Side-chain changes in a minibinder against a thiol:disulfide interchange protein

Target, from Mycetohabitans rhizoxinica: MHFDKRGVDFSTLPLDDTLRSVNGDGDGDGDGSRRIVVFSDPYCSYCKTLEHRLAGQPDATVYTFLYPILTPGSKTMAARIWCASNRTGPWSTWMLENRAQPPVAASCDATAAVLARNLIVGHKLRVMGTPTLILSNGQRINRMPSAAELEQALAVAGEPSHTASTR

Starting binder, 84 residues: DTEAFDKFSEEAEELLEELRERFAKGDTDDLEEQVKKFLAKYFDDEEKEEIFHLLRLYGPDNFEEFIAFLKFLLEDFAEDKLNQ

A model of the two together, with the target as the first chain:
Amino acid sequence: MHFDKRGVDFSTLPLDDTLRSVNGDGDGDGDGSRRIVVFSDPYCSYCKTLEHRLAGQPDATVYTFLYPILTPGSKTMAARIWCASNRTGPWSTWMLENRAQPPVAASCDATAAVLARNLIVGHKLRVMGTPTLILSNGQRINRMPSAAELEQALAVAGEPSHTASTR
Amino acid sequence: DTEAFDKFSEEAEELLEELRERFAKGDTDDLEEQVKKFLAKYFDDEEKEEIFHLLRLYGPDNFEEFIAFLKFLLEDFAEDKLNQ
């Protein structure tokens, strides 16, 4: 696995342009402190596998940039998901269950702006493929991780800052 | 530099308006060439190629989408270059 040694400043990411999923309130003692950003294409098979793994993470908050780079249909599906009410629900049913999404309503005109910004953000971060993951500590994973690698990355990134710094 | 970015923004809006006027007349054959001439004023060859790569990757479905995405690209690349 390779990542950019200079890291990513997680606090600068435009999370309002993401789909947000919080898994910290289901089954345990999660508090949503473990955060991960994912660049994902709705027709990427590794991205769909990753969604299944993330659904099994009880203490993770996942921010997904829709990143339609694989097929012309990717942009169409991303638009359908972004324009749906409760966007994260349609994303999950598409990625986990392949449930078709309705065409974009004519009144939804914000999709081009969001998807354009996502491609620009990914370009600036050198996101060349999907999935690409960025942890809250700036660690970057440029491929689909194993379940063990994902849990390790989330655990390390979720540690309090005083254990990582003497300041 | 705020002054450089403001001048760029004004010229970019002039480009976008001219593209709209040409499109409205059905005069679409040289739109890419107009964009290339504008980019040559502000960006090196690598930056220009990145802009066109992103245009192709996004794949706008119609003219309005093309204009919106082009505007975002121009502003983003200029901000990184001119607005330090």

The site is mostly helical, comprising target Lys75 and the stretch from Ala112 to Lys124, with Ile69 on a loop. Binder helices 3 and 4 lie against it. All structures and outcomes here are computed, not measured. Changed residues are always the binder's, and their contact partners the target's.

The first mutant has isoleucine in place of Asp61, alanine in place of Phe72 and leucine in place of Asp80. The aspartates form salt bridges with Lys75 and Lys124, and Phe72 rests on Ala113. Predicted association is disfavored relative to the start. No reliable pose emerges, perhaps because two charge pairs and a ring disappear together.

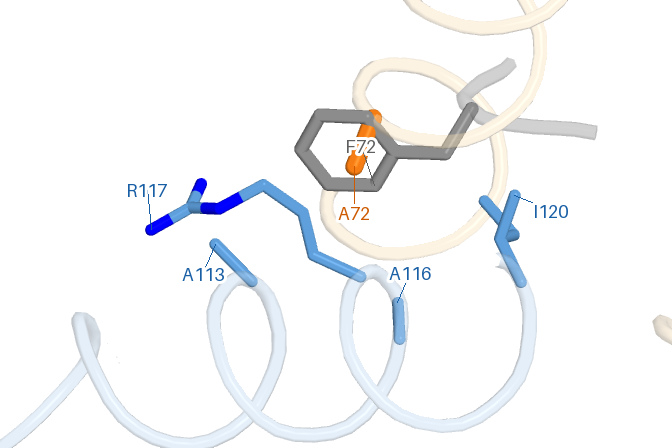
Alanine in place of Phe72 near target Ala113 and Ala116, with the old side chain gray, the new one orange and target residues blue. Only one of the repeated predictions is pictured each time, with dashes for its possible hydrogen bonds; the text goes by what most predictions agree on, which may be fewer bonds.

The next mutant has phenylalanine in place of Tyr58, which contacts Lys75, Leu115 and Leu119, and alanine in place of Leu73, which contacts Ile120. The modelled hold is looser. The pose is uncertain, so contacts offer no explanation.

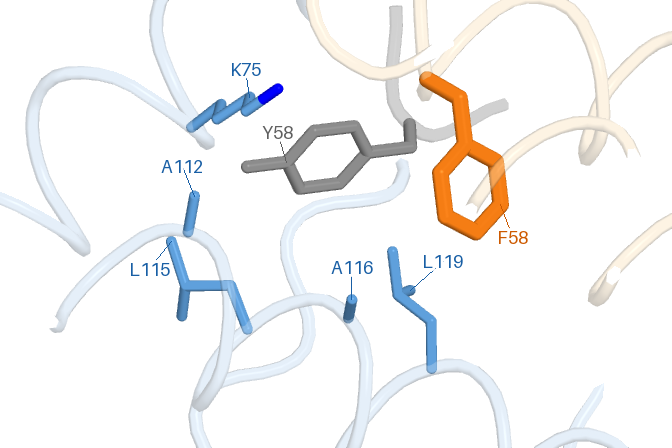
Phenylalanine in place of Tyr58, with target Lys75, Leu115 and Leu119.

Alanine in place of Pro60, a loop residue grazing Lys75, accompanies isoleucine in place of Phe72, on Ala113. The pair is expected to strengthen the complex and becomes the running best. Both positions keep their contacts, and binder Leu54 gains Leu119, suggesting a closer fit.

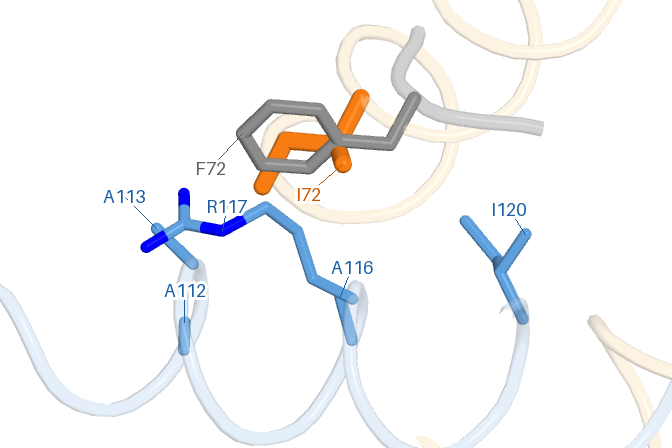
Isoleucine in place of Phe72, with target Ala113, Ala116 and Arg117.

Phenylalanine in place of Tyr58, now against Lys75 and Leu119, returns with isoleucine in place of Ala68, which has no steady partner. The complex is predicted to form more readily, and both changes are kept. Phe58 adds Ala112 and Ala116, and Ile68 covers Ala112 and Ala113, although binder Leu54 loses Leu119. Together they probably bury more of this alanine-rich surface.

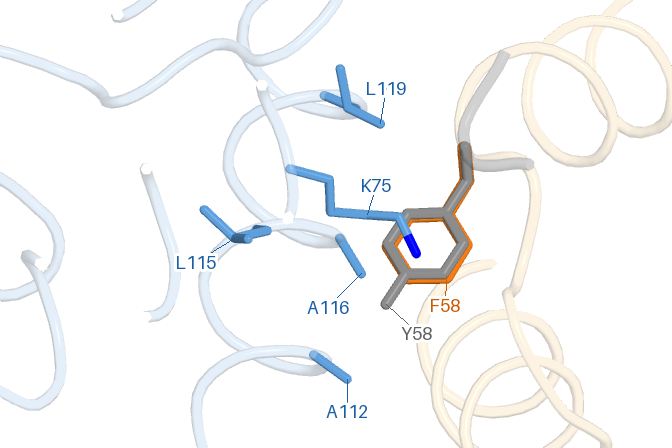
Phenylalanine in place of Tyr58, with target Ala112, Ala116 and Leu119.

Leucine in place of Glu50 and isoleucine in place of Leu54 alter two helix 3 residues lying on His123. Computed association is strongly disfavored relative to the running best. Both still touch His123, while binder Ile68 loses Ala113, a small difference that hardly explains the drop.

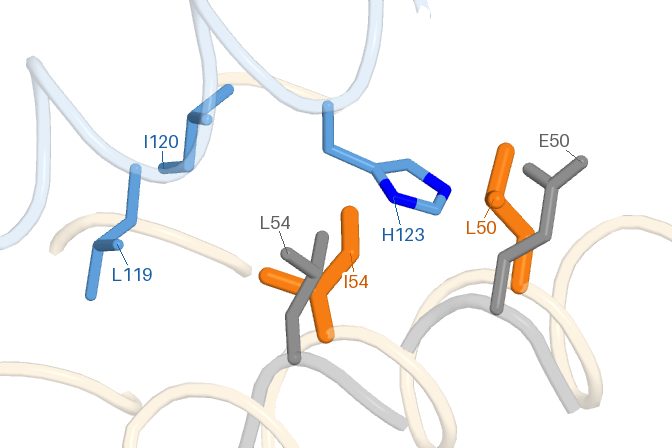
Leucine in place of Glu50 and isoleucine in place of Leu54, with target Leu119, Ile120 and His123.

Another mutant has tyrosine in place of both Phe58 and Asp76. Phe58 contacts Lys75, Ala112, Ala116 and Leu119, while Asp76 touches Ile120 and pairs with Lys124. The predicted hold is looser. Tyr58 gives up Ala116, and Tyr76 keeps both neighbors but cannot form the salt bridge. Either loss could matter.

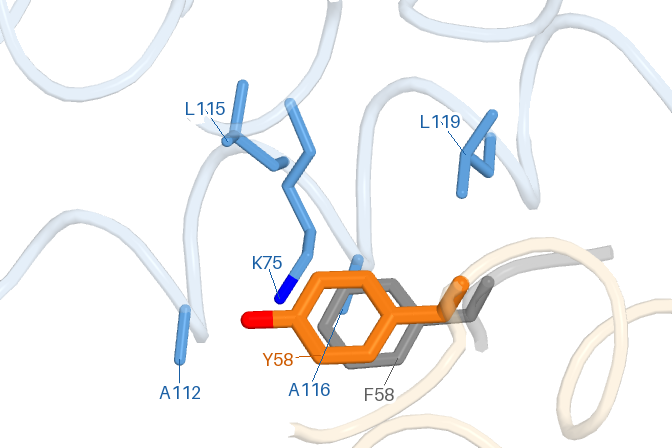
Tyrosine in place of Phe58, with target Lys75, Ala116 and Leu119.

Proline in place of Phe58, on that same patch, comes with alanine in place of Leu73, on Ile120. The pair is expected to weaken the complex greatly. Pro58 merely grazes Pro68 and Ile69, Ala73 scarcely reaches Ile120, and binder Leu57 loses Ile69. Proline removes the ring and may distort helix 3, which new contacts to Ile120 and Arg117 apparently cannot offset.

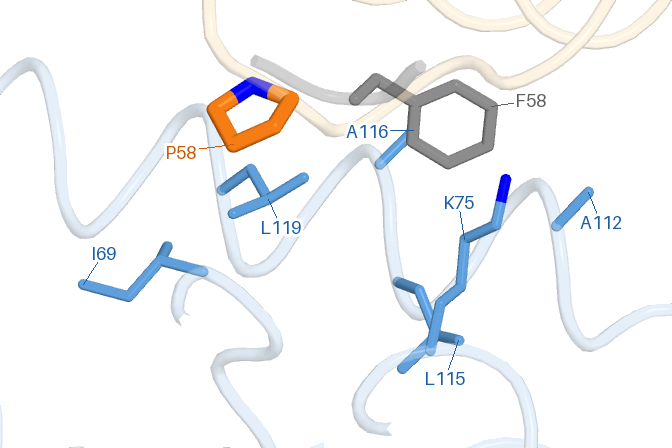
Proline in place of Phe58, with target Ile69, Lys75 and Leu119.

Alanine in place of Leu73, the residue on Ile120, is next made alone. The modelled complex forms far more readily, and this becomes the running best. Ala73 only brushes Ile120, but binder Leu54 gains Leu119 and Ile72 gains Arg117. A small side chain probably lets the helices settle closer. This points to proline as the previous mutant's problem, and the earlier setback with Ala73 suggests that its benefit depends on the surrounding residues.

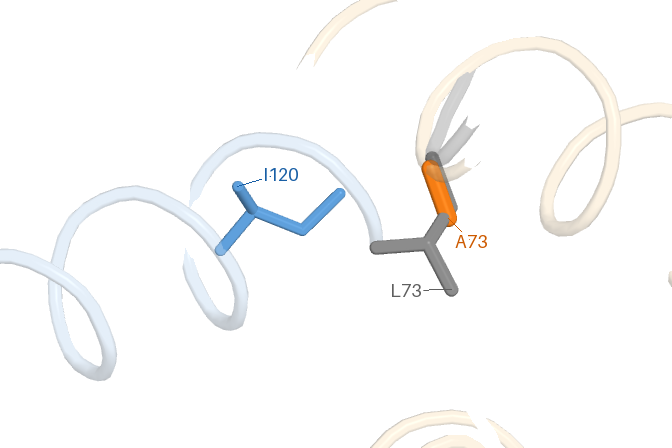
Alanine in place of Leu73, with target Ile120.

Lysine in place of Ala73 lengthens the side chain that brushes Ile120. Predicted association is strongly disfavored relative to the running best. No dependable pose is found, consistent with a cramped, nonpolar spot that suits neither length nor charge.

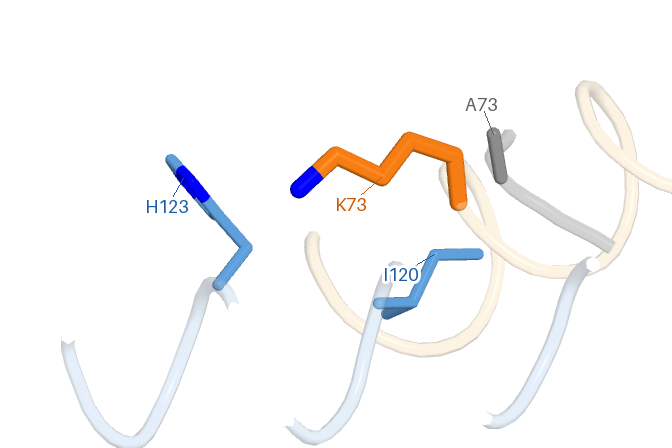
Lysine in place of Ala73, laid onto the earlier pose, with target Ile120 and His123.

Aspartate in place of Leu54, which contacts Leu119 and His123, joins alanine in place of Glu65, which pairs with Lys75 and touches Ala112. The computed hold is much looser. The pose is unresolved, though burying a charge and removing a salt bridge are both plausible costs.

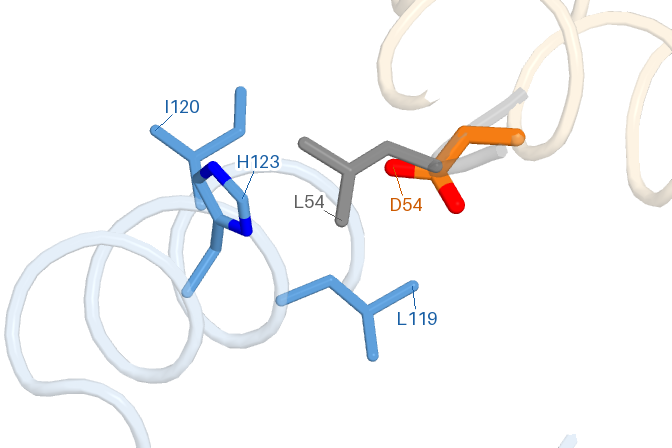
Aspartate in place of Leu54, laid onto the earlier pose, with target Leu119, Ile120 and His123.

Histidine in place of Glu65 comes with glutamate in place of both Ile72 and Asp80. The old residues contact Lys75 and Ala112, Ala113 and Arg117, and Lys124, respectively. The set is expected to weaken the complex. Glu72 trades Ala113 for Ala116 and forms a salt bridge with Arg117, Glu80 still pairs with Lys124, and the binder backbone gains hydrogen bonds to Lys75. The lost salt bridge at 65, or a charge amid nonpolar packing at 72, may outweigh these gains.

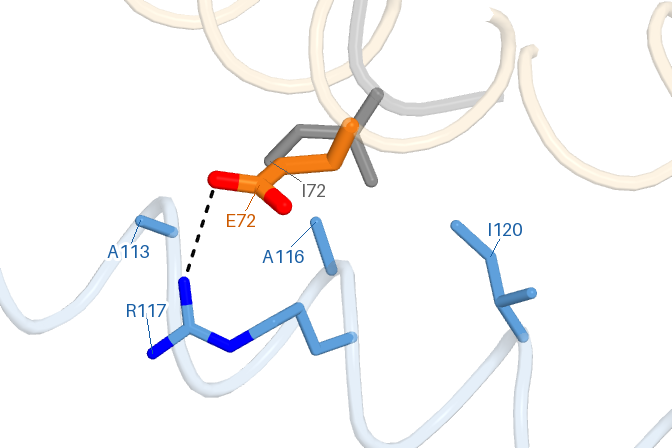
Glutamate in place of Ile72, with target Ala113, Ala116 and Arg117.

Serine in place of Asp1, tyrosine in place of His53 and phenylalanine in place of Leu74 alter residues without steady target contacts. The complex is predicted to form more readily, and all three are kept. Only Tyr53 reaches the target, grazing His123, while binder Leu54 gains Ile120 and Phe69 loses its packing on Ala116. The benefit may be indirect and cannot be assigned to one change.

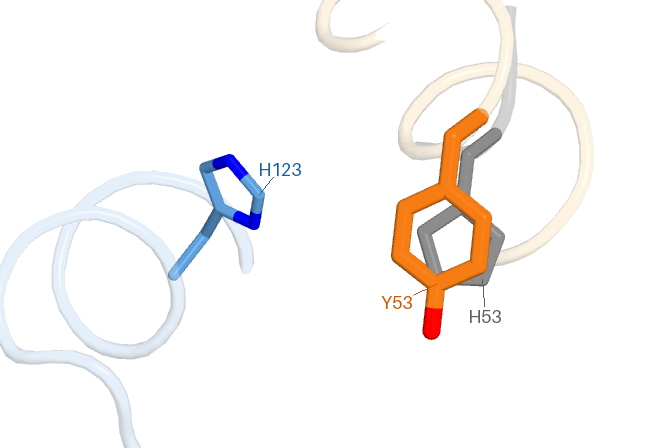
Tyrosine in place of His53, with target His123.

A further mutant has tyrosine in place of both Phe69, which skims Ala116 and Ile120, and Asp80, which pairs with Lys124. Modelled association is strongly disfavored relative to the running best. Tyr69 rests on Ala112 and Ala116, but Tyr80 loses the salt bridge. Binder Phe58 shifts from Lys75 and Ala112 toward Ile120, and Leu57 leaves Ile69, suggesting a disturbed fit despite new hydrogen bonds.

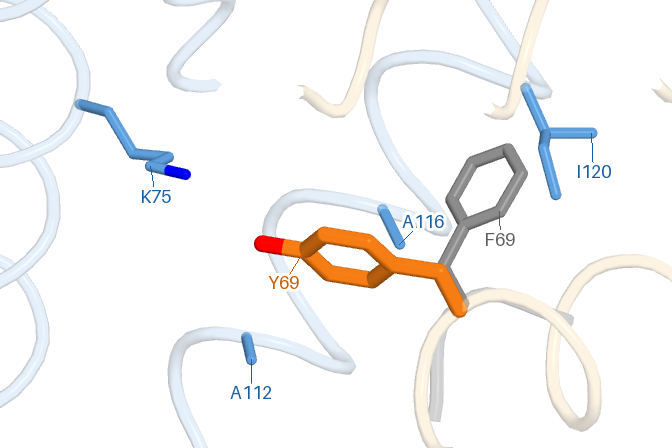
Tyrosine in place of Phe69, with target Ala112, Ala116 and Ile120.

Lysine in place of Gln34, away from the interface, accompanies tryptophan in place of Phe77, which lies on Lys124. The predicted hold is looser. Binder Ile72 gains Ala116, but neither new residue touches the target steadily, so lost packing on Lys124 may be responsible.

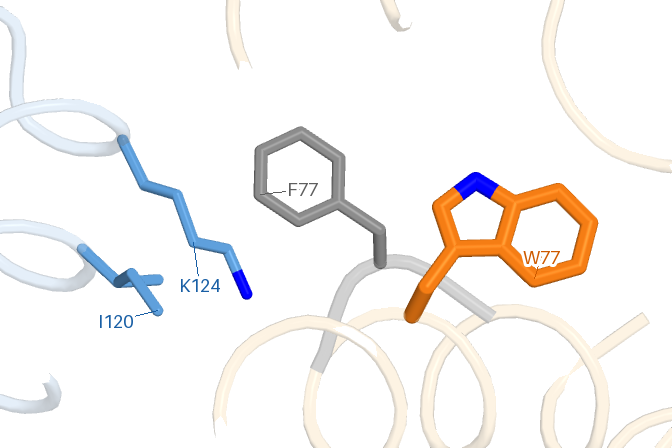
Tryptophan in place of Phe77, with target Ile120 and Lys124.

Tyrosine in place of both Phe5 and Phe74 adds hydroxyls at positions without steady target partners. The pair is expected to weaken the complex. Both remain off the interface, where binder Leu54 loses Ile120 and Leu57 loses Leu119, while Tyr53, Phe69 and Ile72 gain packing. These mixed shifts leave the cause unclear.

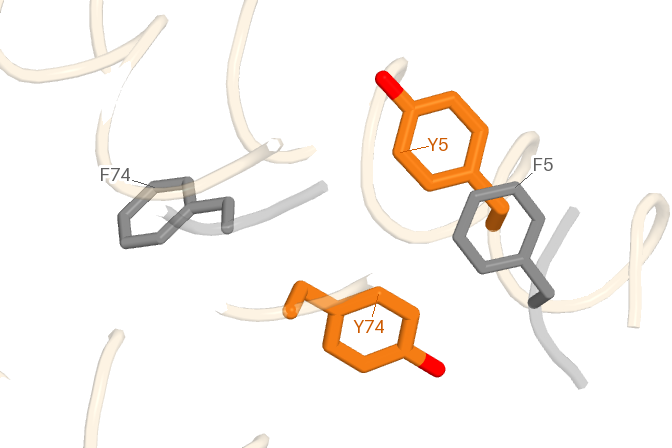
Tyrosine in place of Phe5 and Phe74, with the old binder laid onto the new pose and no target residue close enough to draw.

The best design overall carries Ser1, Tyr53, Phe58, Ala60, Ile68, Ile72, Ala73 and Phe74. It has a confidently modelled interface and is predicted to bind far better than the start.

Final binder: STEAFDKFSEEAEELLEELRERFAKGDTDDLEEQVKKFLAKYFDDEEKEEIFYLLRLFGADNFEEFIIFLKIAFEDFAEDKLNQ

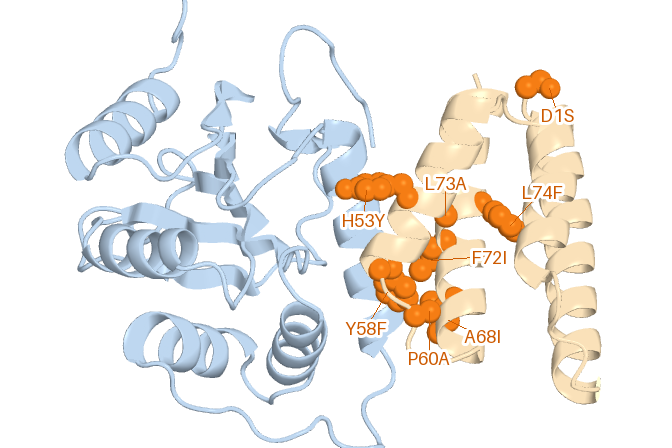
The final complex, with the target pale blue, the binder pale orange and side chains that differ from the start as orange spheres.

The predictions favor a nonpolar center, with binder Leu54, Leu57, Phe58, Ile68 and Ile72 covering the target surface from Ala112 to Ile120. Alanine at binder position 73, beside target Ile120, is the one improvement isolated as a single change. At the edges, the favored design pairs binder Asp61 and Glu65 with target Lys75, and Asp76 and Asp80 with target Lys124. Binder Phe77 also rests on that lysine, and Glu50 on target His123.

The predictions argue against a long or charged side chain at binder position 73 and proline at 58. Less directly, since these changes came in groups, they discourage charges at 54 or 72, larger rings at 69 or 77, and removal of the acids that meet the target's two lysines.